# Reshaping a minibinder against CutA

Our target was the divalent-cation tolerance protein CutA from Magnetococcales.

Target sequence: MAMILIWSTLPKEEMALQLGQQLVEEQLVACAHLLPAGRSVYRWQGALQQEVEWTLLLKTRESLYSQVERRLRELHPYEVPEIMATAVVQVWQGYLDWVQASAPEQSMENA

Starting binder sequence: QKINISKAEFERLKRGMEEYRKYFKAKKRELRALIREAGDKEADEELESEFFKYMAASAAFFDIRKAYEAQQQ

The predicted pose of the binder on its target:
């Protein structure tokens, strides 16, 4: 059973905290960790943009990715939010066990 | 505690939440455009307000869905 990290960015700290809390309460993720504010630089419609954003780091089982992605798309304040996963190639088994217990497999029907 | 929710009531609430999701999606698009293009602080405040209203409704519906599903077991 594989573990992943899911990354998303939000425009306000309290939004990130509330969204992360909701995902934990729904047992879609074992942990929602909010990193300190950073700056994002990107081009949009030909203009250089710079925004202050908060990175939300979600720790969960691979089999829940689609459900977490759907929930993020539904709840996120951005129309096109950053949502991406990175594979955890090695993890201590005790932590993996805790993650899997905290984010149990769920039905795909209503994710 | 046992909660009795009829299928008709649940489906009505589900449809209402689906319509709210469509409303929120449209609002995100509108307000983000104003924020990016003009730095519109009123749009930024409105997006934050709409986000928290939507989060509360979505959380409430999640609880209702879980209660309904438990009723079906």
């Amino acid at each position: 059973m594989a573990m992943i990290l899911i990354w998303s960015t939000l425009p306000k700290e309290e939004m990130a905290l509330q969204l992360g809390q909701q995902l934990v309460e729904e047992q879609l993720v074992a942990c929602a960790h909010l990193l300190p504010a950073g700056r994002s630089v990107y081009r949009w419609q030909g203009a250089l943009q710079q925004e202050v954003e908060w990175t939300l780091l979600l720790k969960t089982r691979e089999s829940l990715y689609s459900q977490v992605e759907r929930r993020l798309r539904e709840l996120h304040p951005y129309e096109v939010p950053e949502i991406m996963a990175t594979a955890v190639v090695q993890v201590w088994q005790g932590y993996l066990d805790w993650v899997q217990a905290s984010a149990p497999e769920q039905s795909m029907e209503n994710a | 505690q046992k909660i009795n929710i009829s299928k008709a009531e649940f489906e009505r609430l589900k449809r209402g939440m689906e319509e709210y999701r469509k409303y929120f999606k449209a609002k995100k698009r509108e307000l983000r455009a104003l924020i990016r293009e003009a730095g519109d602080k009123e749009a930024d405040e409105e997006l934050e307000s709409e986000f928290f209203k939507y989060m509360a409704a979505s959380a409430a519906f999640f609880d209702i869905r879980k209660a309904y599903e438990a009723q079906q077991q």

Every structure and every effect on binding here was a computational call on a modelled interface, not a measurement.

## Trial 1: Lys28→Ser

When Lys28→Ser went into the binder, predicted affinity for the target rose. From the binder's first helix, Lys28 had hydrogen-bonded to the backbone of the target's Arg73 and His76 and rested on Pro77. Serine stayed against Pro77 and bonded to its backbone instead.

The whole pose shifted. The binder's Lys25 took over the bonds to Arg73 and His76, and its Phe24 met Pro77, while its Arg32 lost a salt bridge to the target's Glu51 and some peripheral packing went too. The gain probably came from this reseating, and the variant became our template, the design on which further substitutions were made.

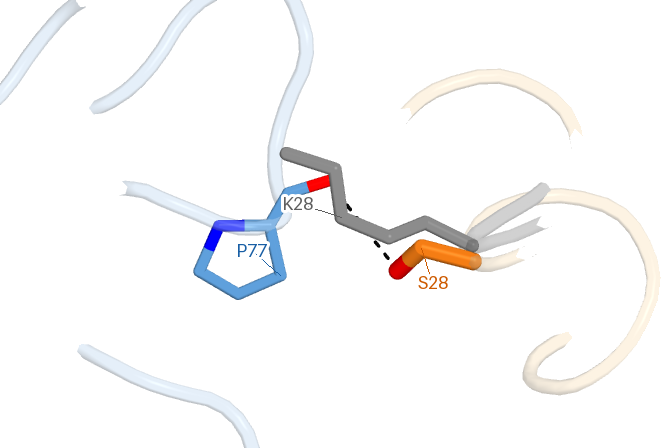
Lys28→Ser beside the target's Pro77, with the old binder laid onto the new pose, the old side chain gray, the new one orange and target residues blue. Each close-up shows one of several predicted models, with close polar atoms joined by dashes; only those that persist from model to model count as bonds in the text.

## Trial 2: Arg36→Lys + Leu47→Val + Tyr54→Leu

This trio was predicted to be strongly detrimental relative to the template, and was dropped. On the first helix, Lys36 lost the salt bridge that arginine had made with the target's Glu51. On the second, Val47 kept the target's Met15 but no longer reached Lys12. Leu54 still lay against the target's Leu75 but, having no hydroxyl, gave up tyrosine's hydrogen bond to the Glu74 backbone, along with the packing there. All three side chains had become shorter, and any could have contributed.

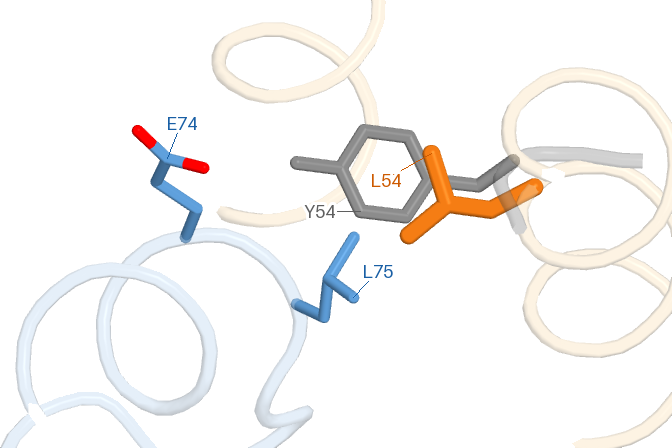
Tyr54→Leu with the target's Glu74 and Leu75.

## Trial 3: Ser58→Tyr

The Ser58→Tyr variant showed essentially unchanged predicted binding. Ser58, on the second helix, had hydrogen-bonded to the target's Arg71. Tyrosine kept that bond, added one to Glu26, and spread across Gln22, Glu26, Arg71 and Leu75.

So why no gain? Contacts changed elsewhere too: although the binder's Arg32 recovered its salt bridge, its Leu47 came off the target's Lys12 and Met15, and its Lys25 lost a backbone bond to Tyr78. The gains and losses may have cancelled. We kept serine.

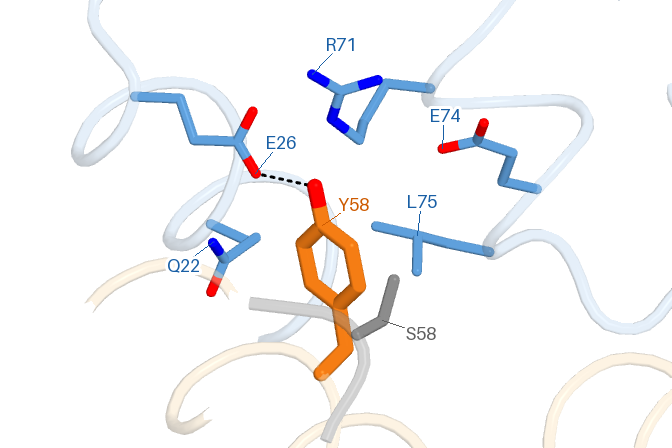
Ser58→Tyr among the target's Gln22, Glu26, Arg71, Glu74 and Leu75.

## Trial 4: Lys25→Met + Leu47→Val + Phe51→Leu

With these three in the binder, predicted affinity fell sharply, and the template stayed. The complex could not be modelled with confidence, so we could reason only from what had been removed. Lys25 had bonded to the backbone of the target's Arg73, His76 and Tyr78, which methionine's side chain could not do. Leu47 and Phe51 had both covered the target's Met15. Polar anchoring and hydrophobic cover were probably weakened together.

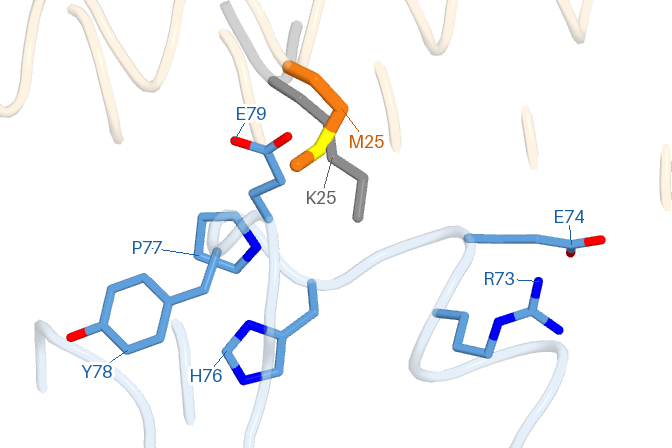
Lys25→Met beside the target's Arg73, Glu74 and His76 through Glu79.

## Trial 5: Arg21→Phe + Phe51→Ala + Tyr54→Asn

This set was computed to be highly detrimental to binding, and we left it behind. Again, no reliable pose emerged. In the template, Arg21 had lain against the target's Glu74, Phe51 against Met15, and Tyr54 across Glu74 and Leu75. Stripping both aromatic rings from the second helix plausibly removed much of its buried surface, though that could not be separated from the change at position 21.

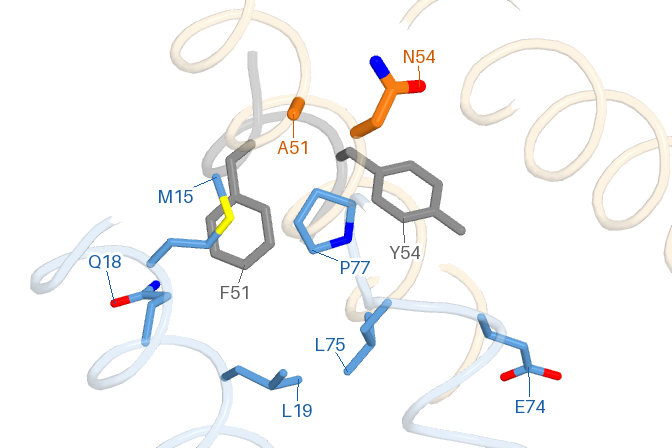
Phe51→Ala and Tyr54→Asn with the target's Met15, Gln18, Leu19, Glu74, Leu75 and Pro77.

## Trial 6: Ala70→Thr

The Ala70→Thr variant bound about as well as the template in the prediction. Near the end of the second helix, neither alanine nor threonine touched the target consistently. The binder's Met55 picked up the target's Leu19, to no evident benefit, and the substitution was not retained.

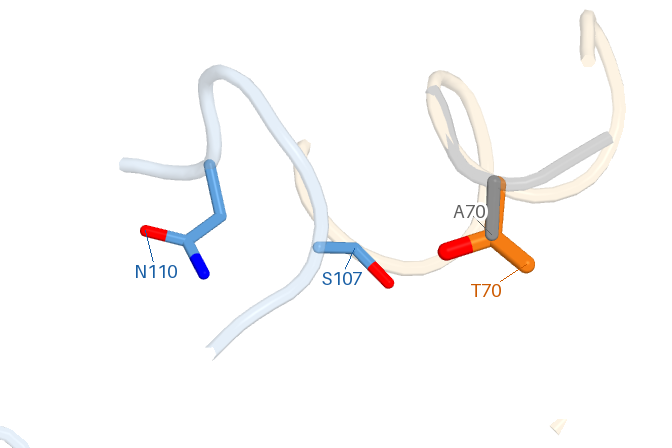
Ala70→Thr with the target's Ser107 and Asn110.

## Trial 7: Lys14→Glu + Asp40→Ser + Leu47→Phe

When these three went in, predicted affinity increased, and the variant became the new template. Binder positions 14, in the first helix, and 40, in the connecting loop, had no lasting contact with the target before or after. Leu47 had touched the target's Lys12 and Met15; phenylalanine kept both and extended to Pro11 and Pro77. Meanwhile, the binder's Ser28 lost its backbone bond to Pro77.

A broad ring suited that patch of prolines, methionine and lysine's hydrocarbon stem, making Phe47 an appealing explanation. But it was never tested alone, and the other two substitutions changed charges, so the credit belonged to the set.

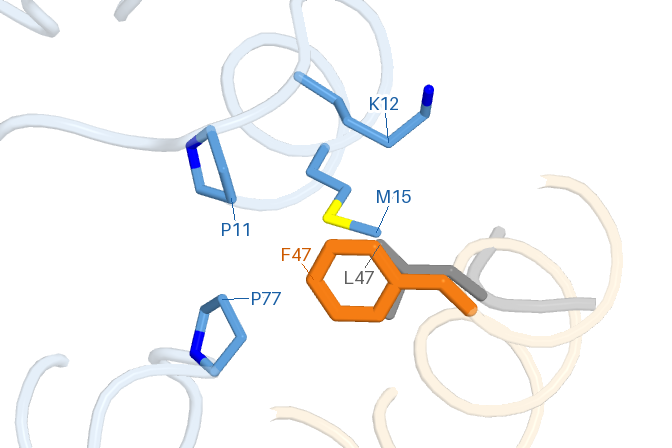
Leu47→Phe with the target's Pro11, Lys12, Met15 and Pro77.

## Trial 8: Ile3→Leu + Glu18→Asp + Arg21→Gln

Relative to the new template, this combination was predicted to be neutral, and it was not adopted. Binder positions 3 and 18 remained clear of the interface. On the first helix, Gln21 only grazed the target's Glu74, where arginine had packed against it. In this company, at least, that contact could loosen at little cost.

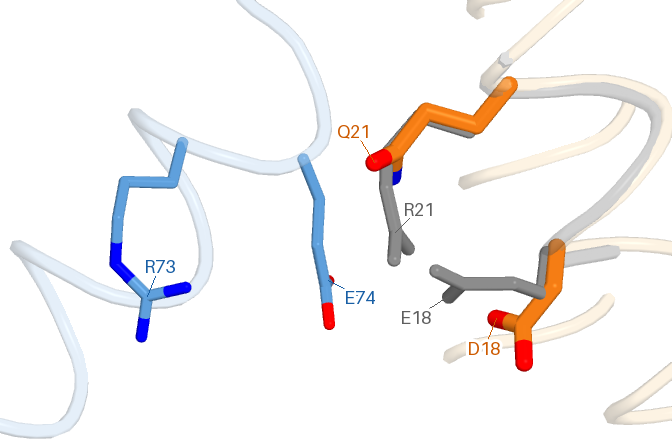
Arg21→Gln and Glu18→Asp with the target's Arg73 and Glu74.

## Trial 9: Glu48→Leu

The Glu48→Leu variant showed no real change in predicted binding. From the second helix, glutamate had rested on the target's Lys12, and leucine reached Glu14 and Met15 as well. Perhaps the extra packing merely made up for removing a negative charge beside a lysine. The template kept Glu48.

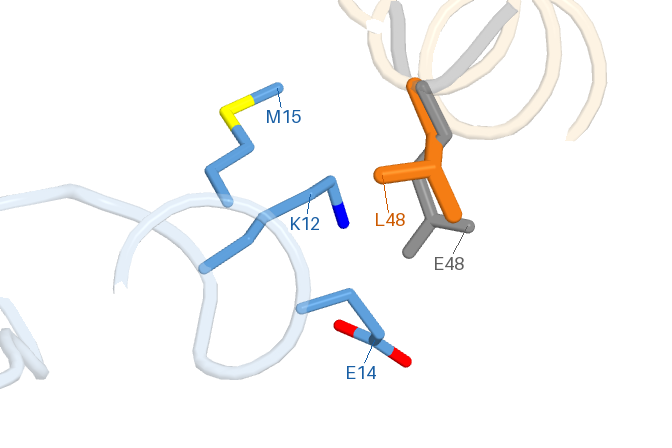
Glu48→Leu with the target's Lys12, Glu14 and Met15.

## Trial 10: Phe47→Lys + Glu48→Pro + Glu69→Met

With this set in place, modelled affinity dropped steeply, so it went no further. Phe47 had spanned the target's Pro11, Lys12, Met15 and Pro77, and Glu48 had touched Lys12; neither replacement held any consistent contact. Met69 merely brushed the target's Asn110.

Lysine brought a positive charge to a largely nonpolar patch beside another lysine, and proline tends to disrupt a helix. Either could have done the damage, and new contacts from the binder's Arg32 and Arg36 did not make up for it.

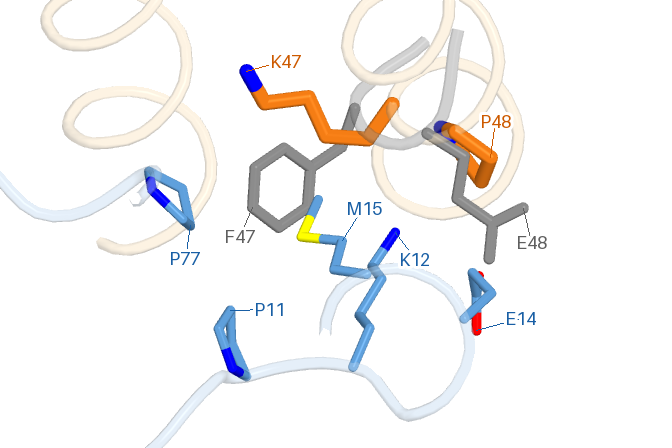
Phe47→Lys and Glu48→Pro with the target's Pro11, Lys12, Glu14, Met15 and Pro77.

## Trial 11: Arg29→Lys + Glu48→Gln + Met55→Trp

These substitutions were expected to be detrimental relative to the template, which we kept. On the first helix, Lys29 lost arginine's salt bridge to the target's Glu79, despite carrying the same charge. Gln48 only skimmed the target's Lys12 and Met15. Met55, on the second helix, had lain against Gln22 and Leu75; tryptophan gained Gln18 and a hydrogen bond to Gln22 but left Leu75. The new contacts apparently did not repay the lost ones.

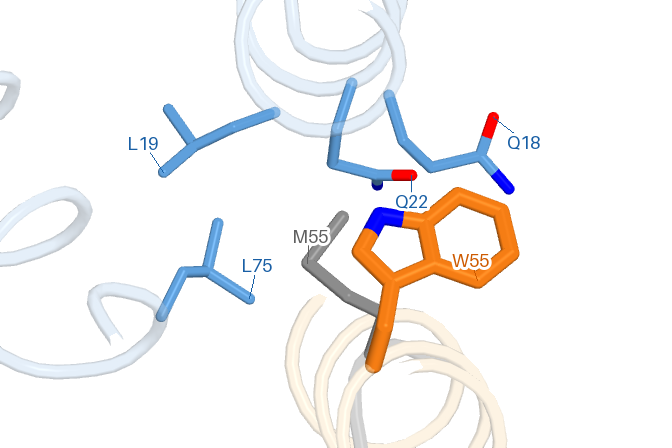
Met55→Trp with the target's Gln18, Leu19, Gln22 and Leu75.

## Trial 12: Gln73→Asn

The Gln73→Asn variant left predicted binding about where it was. This was the binder's last residue, where glutamine had no stable partner and asparagine came only fleetingly near the target's Met108. A conservative change at a loose end offered little, and the template was unchanged.

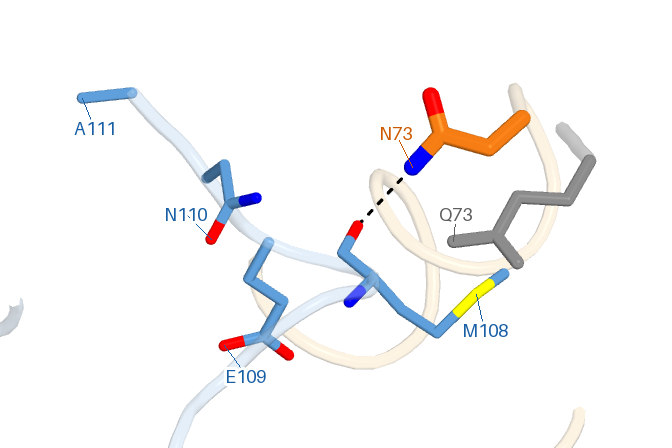
Gln73→Asn with the target's Met108 through Ala111.

## Trial 13: Ser28→Met + Arg36→Lys + Phe47→Leu

When these went into the binder, predicted affinity held, and the template stayed as it was. Met28 sat against the target's Pro77, as serine had. Lys36 preserved the salt bridge to Glu51 this time and added a hydrogen bond to Gln49. Leu47 kept Lys12 and Met15 but let go of both prolines, and the binder's Glu48 slipped off Lys12.

The other substitutions may have offset the smaller residue at 47, or the ring may have mattered less than it seemed. Either way, position 28 did not have to be small, nor position 47 aromatic.

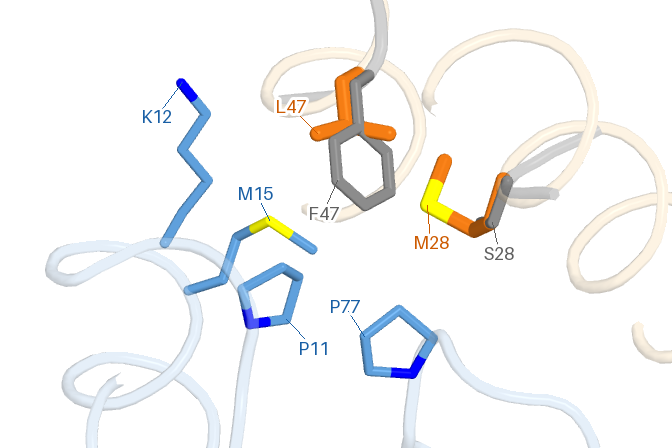
Phe47→Leu and Ser28→Met with the target's Pro11, Lys12, Met15 and Pro77.

## Trial 14: Arg36→Phe + Ala59→Val + Gln73→Ser

This combination was predicted to hurt binding and was set aside. Phe36 could not replace arginine's salt bridge to the target's Glu51 and hardly reached Gln49. Val59, on the second helix, made firmer contact with the target's Gln22 than alanine had, while Ser73 stayed free. Losing the charge at 36 was a plausible cause, although the binder's Arg32 stepped in to pair with Glu51, and valine's poorer fit to a helix may also have counted.

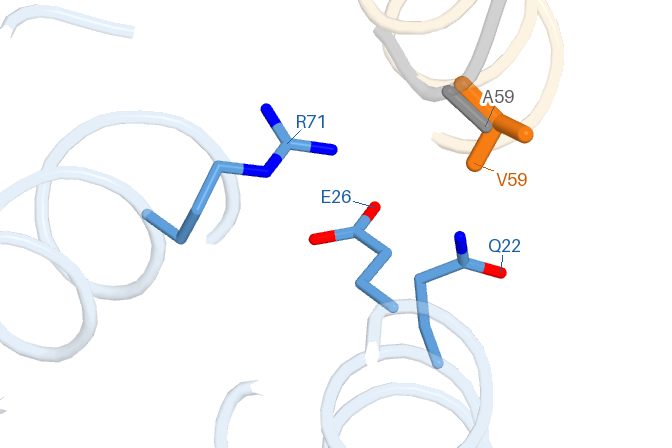
Ala59→Val with the target's Gln22, Glu26 and Arg71.

## Trial 15: Arg21→Ile

The Arg21→Ile variant showed reduced predicted binding, so arginine stayed. Both side chains packed against the target's Glu74, and the contacts alone did not explain the drop. Losing the charge was an incomplete answer, since glutamine had been tolerated in trial 8. Perhaps a branched, nonpolar residue suited this acidic neighbour less well than a flexible, polar one.

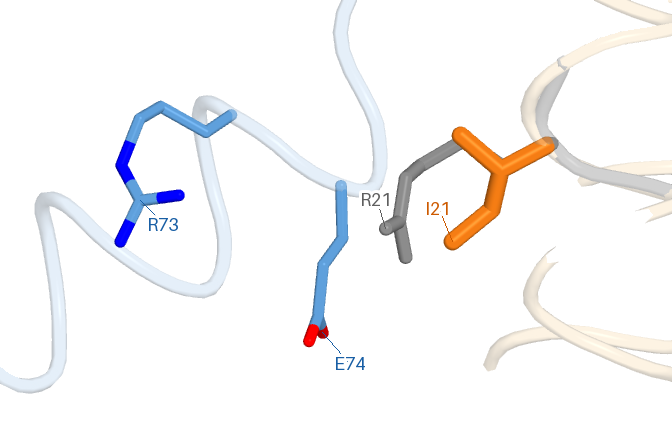
Arg21→Ile with the target's Arg73 and Glu74.

## Trial 16: Phe47→Met + Glu48→Val + Phe62→Leu

Putting in these three lowered predicted affinity, and none was carried forward. Met47 retained the target's Lys12 and Met15 but lost Pro11 and Pro77. Val48 reached Lys12, Glu14 and Met15, much as leucine had. Farther along the second helix, Phe62 had covered the target's Glu26 and Arg71, whereas leucine reached only Glu26. Similar contacts at 47 and 48 had been tolerated in separate trials, so suspicion fell on position 62 or on the accumulation of changes.

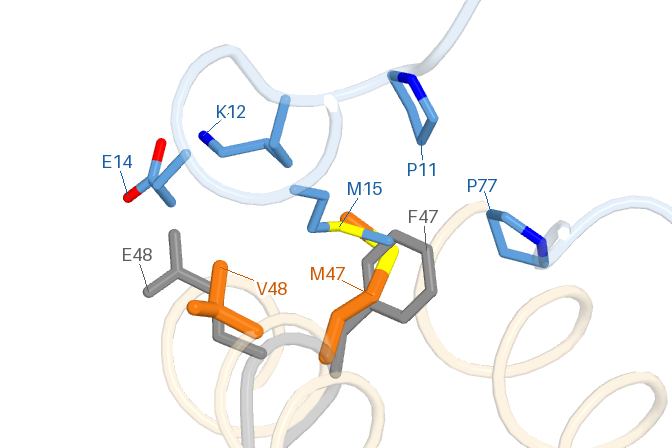
Phe47→Met and Glu48→Val with the target's Pro11, Lys12, Glu14, Met15 and Pro77.

## Trial 17: Lys25→Ala

Relative to the template, Lys25→Ala was predicted to be severely detrimental, and lysine was kept. Lys25 had reached from the first helix to the backbone of the target's Arg73, His76 and Tyr78, and had lain along Glu79. Alanine lost those hydrogen bonds and scarcely met Glu79, and the binder's Arg21 came away from Glu74.

Here the cost traced to a single substitution. Where a target helix ended in a loop, exposed carbonyl oxygens seemed to offer a natural seat for lysine's positive tip. That also fitted the collapse in trial 4, which had methionine here.

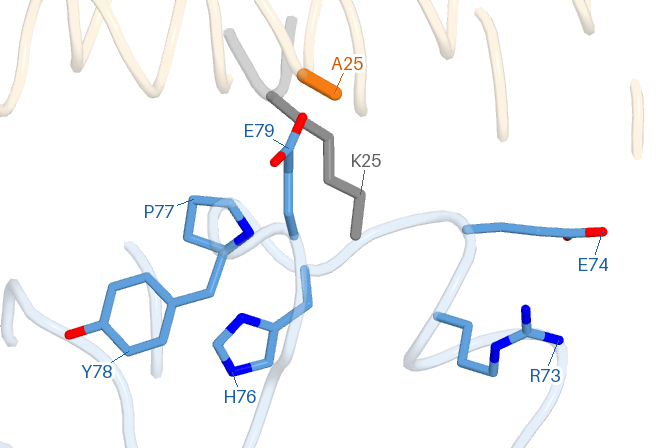
Lys25→Ala with the target's Arg73, Glu74 and His76 through Glu79.

## Trial 18: Ala26→Phe + Arg36→Lys + Phe62→Lys

This variant showed weaker predicted binding and did not replace the template. On the first helix, Phe26 lost even alanine's slight touch on the target's Glu79. Lys36 again engaged Gln49 and Glu51. Lys62 formed a salt bridge with the target's Glu26 but brought its positive charge close to Arg71, where phenylalanine had lain over both. The binder's Lys25 also came off Glu79, and its Arg65 lost a salt bridge to Glu74. A neutral ring may have suited the mixed charges opposite position 62 better, though this trial did not isolate it.

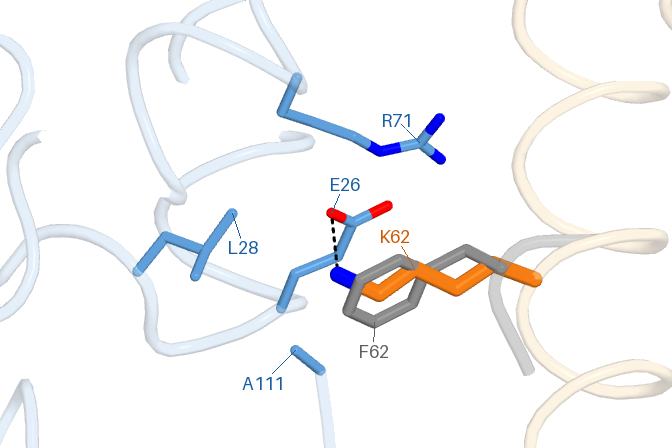
Phe62→Lys with the target's Glu26, Leu28, Arg71 and Ala111.

## What the predictions favored

The best design came from trial 7 and carried Lys14→Glu + Lys28→Ser + Asp40→Ser + Leu47→Phe. It was predicted to bind better than the starting design, with a confidently modelled interface.

Final binder sequence: QKINISKAEFERLERGMEEYRKYFKAKSRELRALIREAGSKEADEEFESEFFKYMAASAAFFDIRKAYEAQQQ

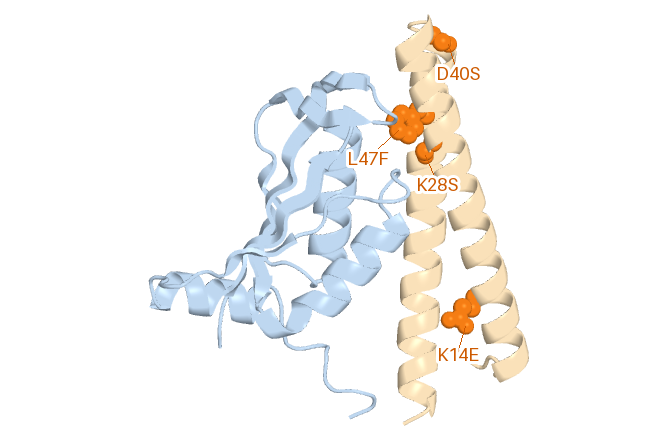
The whole final complex, with the target pale blue, the binder pale orange and the side chains that differ from the start as orange spheres.

On the binder's first helix, the predictions most clearly favored Lys25, bonded to the backbone of the target's Arg73, His76 and Tyr78. Beside it, Phe24 and Ser28 met Pro77, with serine preferred over lysine and methionine tolerated in combination. Arg29 and Arg36 answered the target's Glu79 and Glu51, lysine sometimes serving at 36, and position 21 fared better with a polar side chain.

On the second helix, they favored substantial hydrophobic residues: Phe47 and Phe51 over the target's Met15 and Pro77, Tyr54 and Met55 at Leu75, and Phe62 across Glu26 and Arg71. That evidence came from combined substitutions, so each residue's share remained uncertain. Asp44, paired with the target's Lys12, and Phe52, against Glu14 and Gln18, were never varied.

The predictions argued against removing Lys25 or putting isoleucine at 21 and, more tentatively, against shrinking the aromatic residues, placing a positive charge at 47 or 62, or putting proline in the second helix. Extra contacts at 48 or 58 and changes near the binder's tail brought no predicted gain. What this target appeared to want was a lysine anchored on its backbone, flanked by broad hydrophobic cover and matched charges.